Biochemist: The target is DnaK suppressor protein from an unclassified Treponema. The surface the binder covers is mostly helical: greasy side chains run along it, with acidic and basic residues among them and a short loop at one edge. The binder is a 74-residue, three-helix minibinder. Every structure and every verdict here comes from computation, not from the bench.

Target sequence: MTQEFIKEMEALLHEQKKTILESLASQSDEMRDLVKSVESGDEADVAADAIDRTLLTSLGSQDANRLKLIQNTFERISQGKYGYCVACGKEIPEERLRALPYALMCINCASAEERRNR

Starting binder, the first incumbent: SRKKKLRKPKKFLEAFLKREKKGLKIMKKEGNEAAAQFLGLDPKPSYEENEKKVKNIVKQINALLKKIEKKLNQ

Modelled complex:
Amino acid sequence: MTQEFIKEMEALLHEQKKTILESLASQSDEMRDLVKSVESGDEADVAADAIDRTLLTSLGSQDANRLKLIQNTFERISQGKYGYCVACGKEIPEERLRALPYALMCINCASAEERRNR
Amino acid sequence: SRKKKLRKPKKFLEAFLKREKKGLKIMKKEGNEAAAQFLGLDPKPSYEENEKKVKNIVKQINALLKKIEKKLNQ
């Protein structure tokens, strides 16, 4: 795996991290605005607003998990382990890493792991 | 000013909608684990369970965006 590709992936990961941090920073403002909207609503809006809070909590949890995956990937880059499947040790194809920059497994091992977790 | 308070939530939700929909494309092309990593979901649930969860999230985002759009037009 070339150093040029690794540097390209680092840049992509930094951009994704920036976007996630901006999203997390703005979520409390969006939550406050939606809560104020709920407080002025009628009884039908109360049920819909409970779903909205659950949705917003789920989306925030997704961002937090993505940030953890990105941080782990930076550590793997620093250790010289980035781009190698943790299960079989083979290089993960660049096309897969471009689609999923924090992939830990090649598609074959990822599919096998998914079947084991069923 | 009242309407201005809803524009940031709208943009935020539109960005999430794009990402969830891209996650569904990844799920179809590359499978459940790839989509779960892309979206920040737990990969342990089945393909069918996670697909249903993401489709439901998309439906909920669209419903909330319609609610916000109605308030913006009042």

Biochemist: What holds the starting model together?

Structural biologist: Helix 1 of the binder uses P9, F12, F16 and R19, with R19 pairing with the target's D63 and E30 with its R96. Helix 2 and the loop after it bring Q37, F38 and G40. On helix 3, Q60, I61 and L64 meet greasy target residues, and K67 pairs with the target's D52.

Biochemist: The first step combines R19L on helix 1 with F38L on helix 2. How does it fare?

Structural biologist: It is a much poorer predicted binder, so the incumbent stays. R19 had a salt bridge to the target's D63, and F38 lay against its L100, with backbone hydrogen bonds to R66 and Y102. The model no longer settles on a placement, so there are no new contacts to read. Leucine cannot replace arginine's charge, which may be part of the trouble.

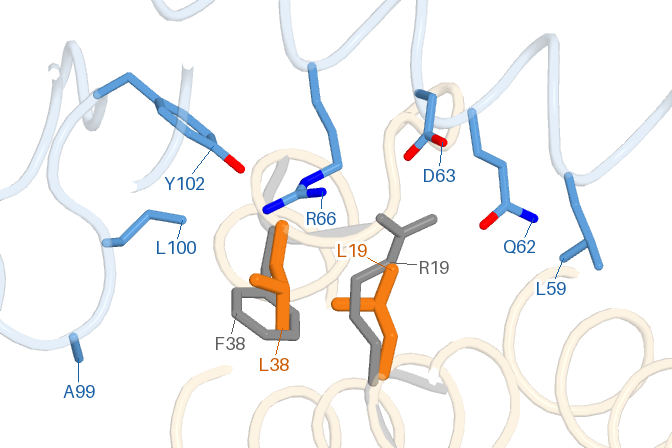
R19L and F38L laid onto the earlier pose, with old side chains gray, new ones orange and target residues L59, Q62, D63, R66, A99, L100 and Y102 blue. Here and below, any dashes link polar atoms that lie close in one sampled model; a bond that most other predictions lack is treated as absent in the text.

Biochemist: Next come G40A, in the loop between helices 2 and 3, and E48A, early in helix 3.

Structural biologist: Together they are predicted to be strongly damaging, and the incumbent is kept. G40's backbone hydrogen-bonds to the target's N65, while E48 has no lasting contact. The variant's placement is uncertain. Glycine is the most flexible residue, so even a methyl group might disturb this loop.

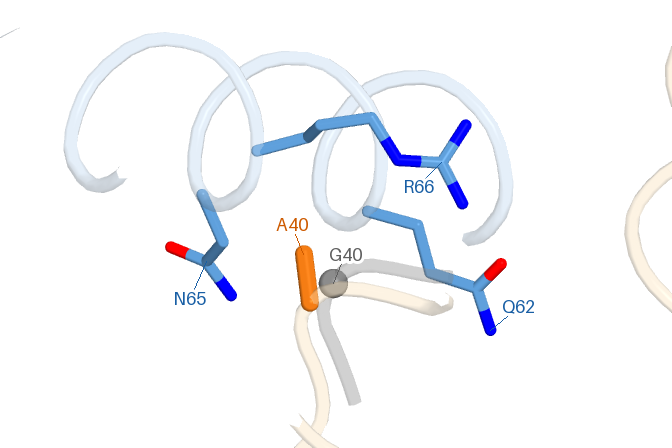
G40A beside target residues Q62, N65 and R66.

Biochemist: What about N32Y, at the start of helix 2, with K67L on helix 3?

Structural biologist: The modelled interface deteriorates badly, and the incumbent stands. N32 touched the target's E114, and K67 formed a salt bridge with its D52. Leucine has no charge to offer that aspartate, a likely cost, though the pair cannot be separated and the new pose is unreliable.

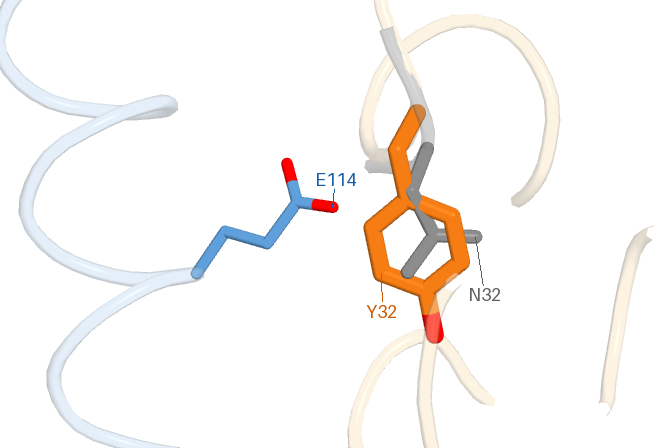
N32Y laid onto the earlier pose, beside target residue E114.

Biochemist: G40A returns in the following step, now with I68V on helix 3.

Structural biologist: This pair, too, is predicted to diminish binding greatly, and the incumbent remains. I68 makes only slight contact with the target's L34, and valine is a similar, smaller greasy residue. That makes the loop change the likelier suspect, but no trustworthy pose is there to confirm it.

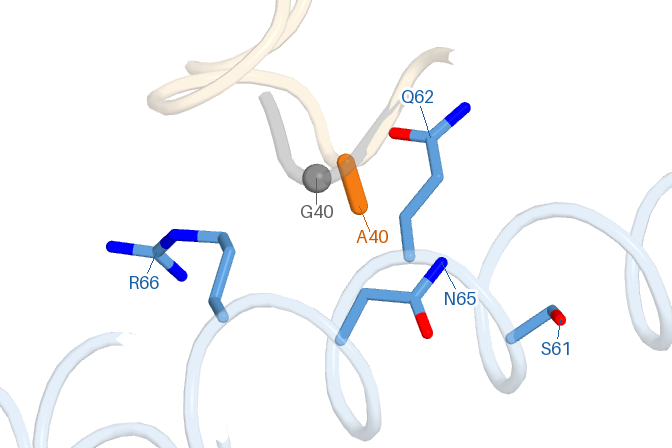
G40A laid onto the earlier pose, beside target residues S61, Q62, N65 and R66.

Biochemist: Then K5L and E20L, both on helix 1.

Structural biologist: A far poorer predicted binder results, so nothing is carried forward. K5 sat near the target's K36, an unfavorable pairing of positive charges, and E20 lightly touched L59 and Q62. Removing the K5 charge might have looked helpful. The contacts don't explain the result, and the variant's own pose is unsettled.

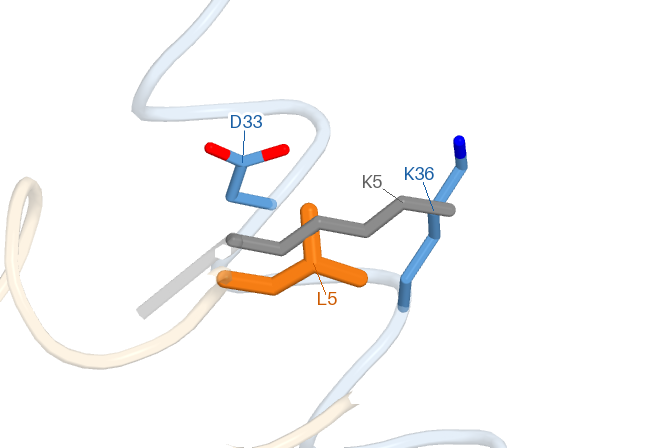
K5L beside target residues D33 and K36.

Biochemist: Helix 3 is next, with Q60I and I68H.

Structural biologist: The combination is predicted to be highly damaging, and the incumbent holds. Q60 lies against the target's I51 and L55, where isoleucine seems chemically at home. I68H puts a more polar side chain near L34, which may hurt, but without a dependable pose the blame can't be divided.

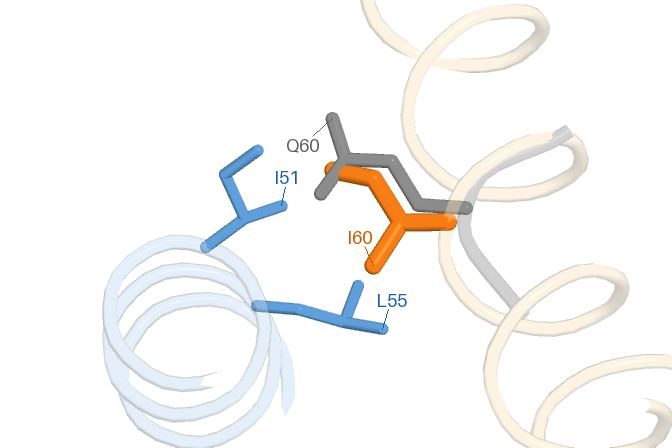
Q60I laid onto the earlier pose, beside target residues I51 and L55.

Biochemist: K5L comes up again, this time with K67N.

Structural biologist: Predicted binding drops sharply, and the incumbent is unchanged. Asparagine is neutral, so it cannot keep K67's salt bridge to the target's D52; that is a plausible cost. K5L again relieves the clash of charge with K36 without any visible benefit, and the model finds no firm placement.

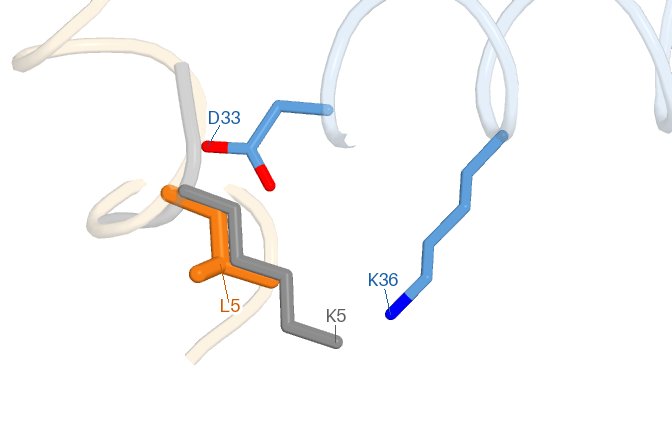
K5L laid onto the earlier pose, beside target residues D33 and K36.

Biochemist: Now E30F, at the end of helix 1, and G40R in the loop.

Structural biologist: The modelled interface is much worse, and the incumbent stays in place. E30 formed a salt bridge with the target's R96, which phenylalanine cannot do. G40R also puts a large, charged side chain where there was none. Either could be responsible, and the pose is too uncertain to say.

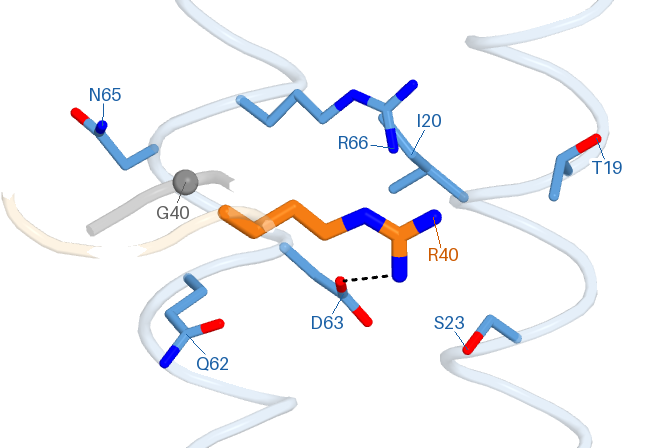
G40R beside target residues T19, I20, S23, Q62, D63, N65 and R66.

Biochemist: K5R and F38Q are paired next.

Structural biologist: They make a far poorer predicted binder, so the incumbent is retained. K5R keeps the positive charge near the target's K36. F38Q swaps an aromatic ring for a polar side chain beside L100, probably a poor exchange. No reliable new contacts can be read.

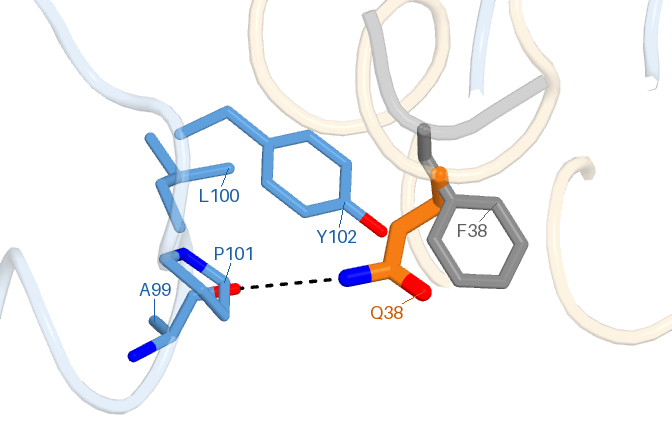
F38Q beside target residues A99, L100, P101 and Y102.

Biochemist: The next step is F16K on helix 1 with E48D on helix 3.

Structural biologist: This is a better predicted binder and becomes the new incumbent. F16 had rested on the target's L59 and D63. K16 still touches L59, and adds a hydrogen bond to S23 and a salt bridge with D63, which suits a positive side chain. There are losses: R19 gives up its salt bridge with D63, N32 its contact with E114, and E33 its contact with A110. D48, like E48, has no steady contact, so its share is unclear.

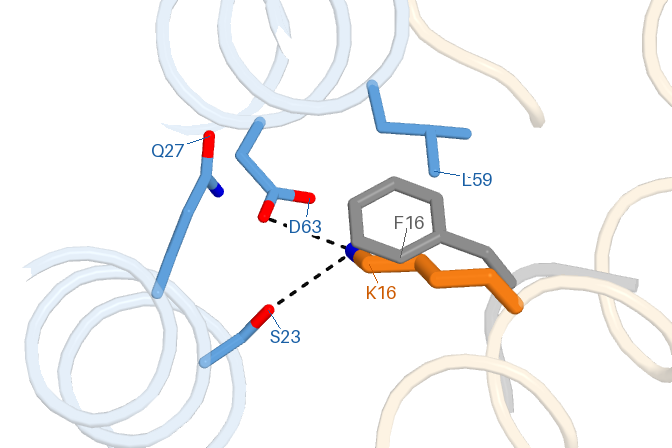
F16K beside target residues S23, Q27, L59 and D63.

Biochemist: Two more on helix 1: P9Y and E20D.

Structural biologist: The pair is a poorer predicted binder, and the incumbent with K16 stays. P9 touched the target's M31 and L34; Y9 reaches M31, V35 and L56. K5 gains a salt bridge with the target's E30, and K8 and F12 gain contacts too. Against that, E20 loses its hydrogen bond to Q62, perhaps because aspartate is shorter. The gains don't rescue the prediction.

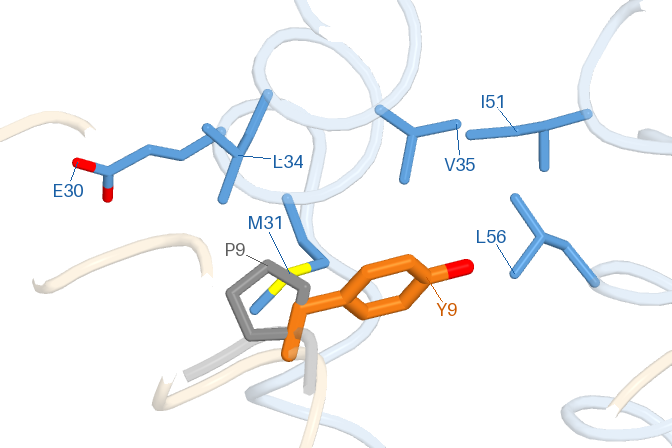
P9Y beside target residues E30, M31, L34, V35, I51 and L56.

Biochemist: What if K16F is combined with E33D on helix 2?

Structural biologist: It is predicted to be severely damaging, so K16 is kept. F16 retains contact with the target's L59 and D63 but loses the hydrogen bond to S23 and the salt bridge. That fits a need for positive charge here. D33 makes only light contact, near A110 and E114, and N32 regains E114. E33D may still contribute to the loss.

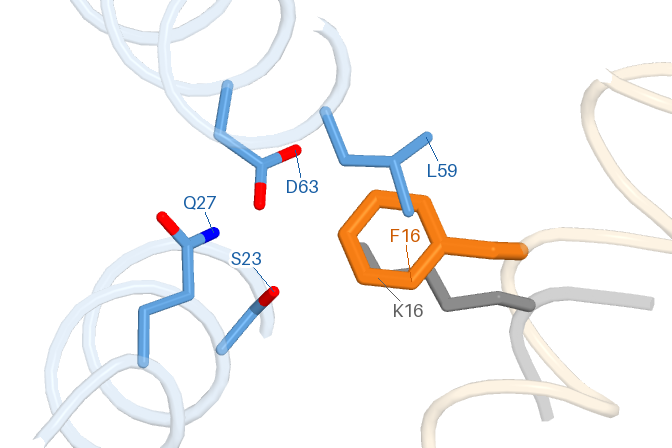
K16F beside target residues S23, Q27, L59 and D63.

Biochemist: And L13F with K16Q, both on helix 1?

Structural biologist: Predicted binding is diminished, and the incumbent does not change. F13 fills in against the target's L56 and L59, where L13 had only grazed L59. Q16 keeps L59 but loses the links to S23 and D63. Q37 gains a hydrogen bond to the backbone of A103. The missing charge at 16 may outweigh these gains.

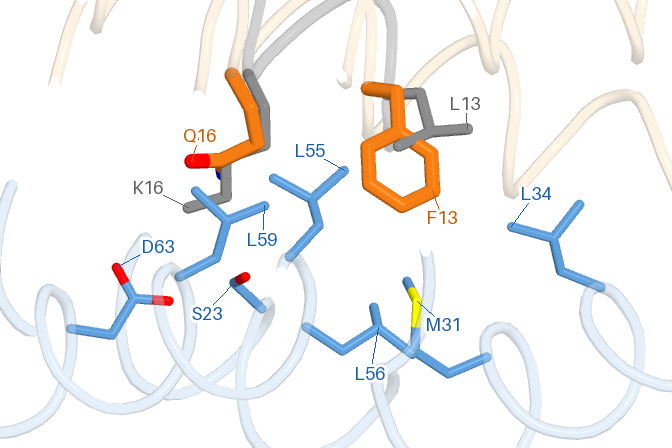
L13F and K16Q beside target residues S23, M31, L34, L55, L56, L59 and D63.

Biochemist: The next step joins Q37K on helix 2 with I61V on helix 3.

Structural biologist: The modelled interface deteriorates heavily, leaving the incumbent as it was. Q37 lightly touched the target's R66, L69, L100, Y102 and A103, and I61 met L55. A lysine near R66 adds like charge, a possible cost, but the placement is not trustworthy enough to test that.

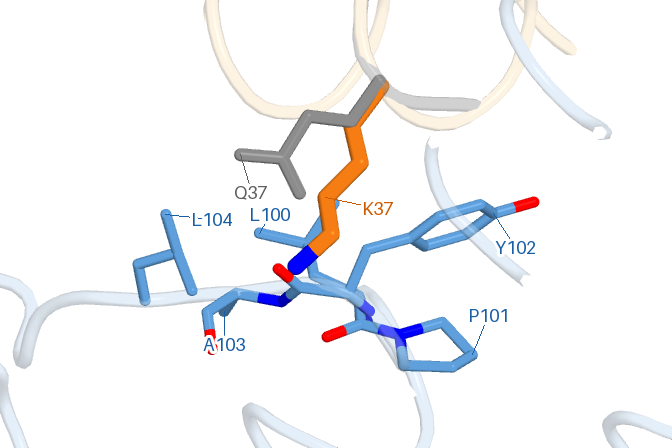
Q37K laid onto the earlier pose, beside target residues L100, P101, Y102, A103 and L104.

Biochemist: L13F is tried again, now with E33Y on helix 2.

Structural biologist: The pair is predicted to boost binding and is carried forward as the incumbent. F13 meets the target's V35, L55, L56 and L59, a greasy setting that suits an aromatic ring. Y33 replaces E33's faint touches on R96 and A110 with firmer contact to M105, A110 and E113. N32 also regains E114. The two mutations share the credit.

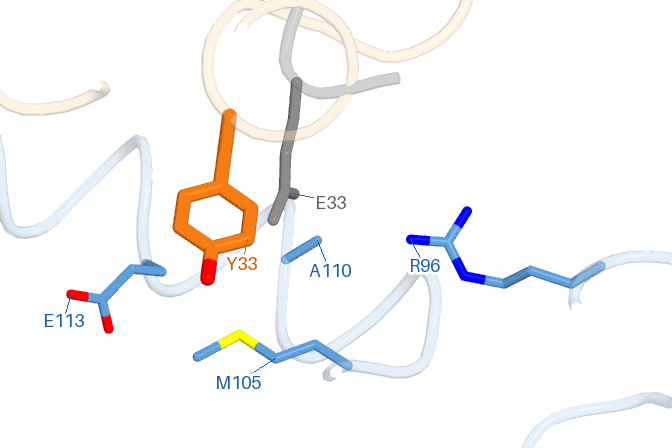
E33Y beside target residues R96, M105, A110 and E113.

Biochemist: How about E30K, at the end of helix 1, with L39M on helix 2?

Structural biologist: That is a poorer predicted binder, so the incumbent remains. E30's salt bridge with the target's R96 disappears, and K30 rests on I107 instead. Two positive charges near each other are probably unfavorable. M39 makes the same light contacts with Q62 and R66 as L39 did, while Y33 adds E114.

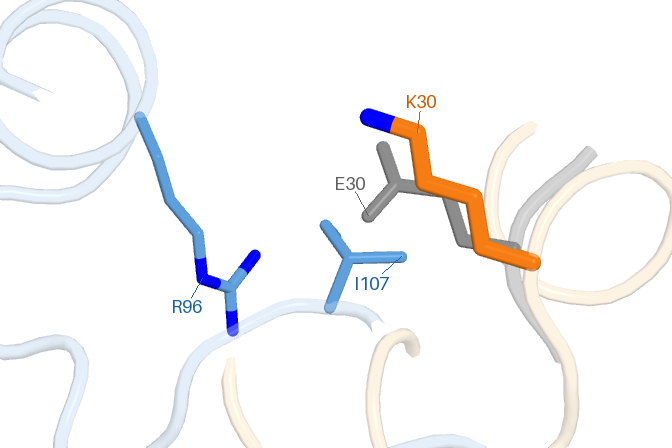
E30K beside target residues R96 and I107.

Biochemist: Last, N32Q at the start of helix 2 with G40A in the loop.

Structural biologist: The step is predicted to be strongly damaging, and the incumbent survives. Yet Q32 keeps both the backbone hydrogen bond and the contact with the target's E114, and A40 keeps its backbone hydrogen bond to N65 while also touching R66. The contacts don't explain this loss.

Biochemist: So losing the bond to N65 can't be the general reason G40A fares badly.

Structural biologist: Right. Strain in the loop remains possible, but it is only a guess.

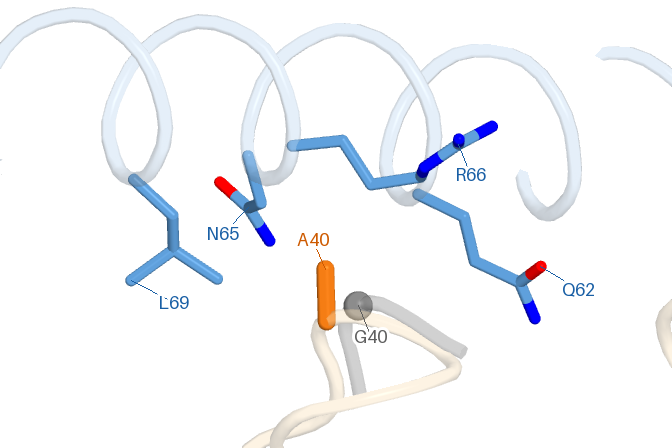
G40A beside target residues Q62, N65, R66 and L69.

Biochemist: Which design ends up best?

Structural biologist: The one carrying F16K, E48D, L13F and E33Y. It is a far better predicted binder than the starting design, with a confidently modelled interface.

Final binder: SRKKKLRKPKKFFEAKLKREKKGLKIMKKEGNYAAAQFLGLDPKPSYDENEKKVKNIVKQINALLKKIEKKLNQ

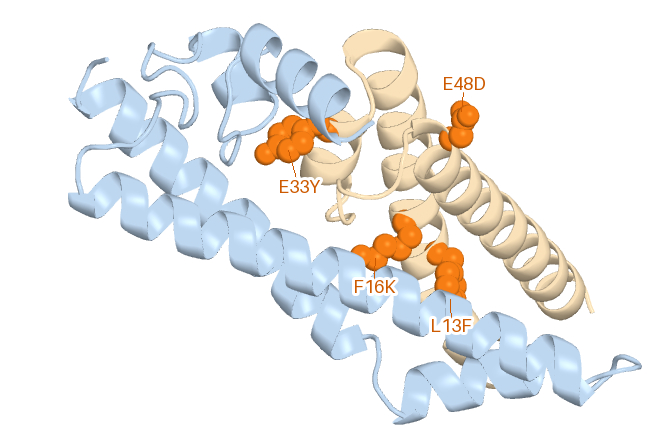
The whole final complex, with the target pale blue, the binder pale orange and the side chains that differ from the start as orange spheres.

Biochemist: What does this target want from a binder?

Structural biologist: The predictions favor a positive, hydrogen-bonding side chain at 16, where lysine serves the target's S23, L59 and D63; phenylalanine and glutamine there both came with losses. At 13 they favor an aromatic ring against V35, L55, L56 and L59, and at 33 a tyrosine against M105, A110 and E113, though those two succeeded together. Position 30 should stay negative to face R96, since both phenylalanine and lysine fared worse.

Biochemist: And what should be avoided?

Structural biologist: Filling G40: alanine and arginine always accompanied large losses, though never alone. Keep the aromatic ring at F38 beside L100, and a positive charge at K67, which pairs with the target's E39 in the final model. K5, N32 and E20 also look best left alone, but every test there was paired, and the reasons are unclear. More broadly, match charge to charge and grease to grease, and remember that good contacts alone don't guarantee a good prediction.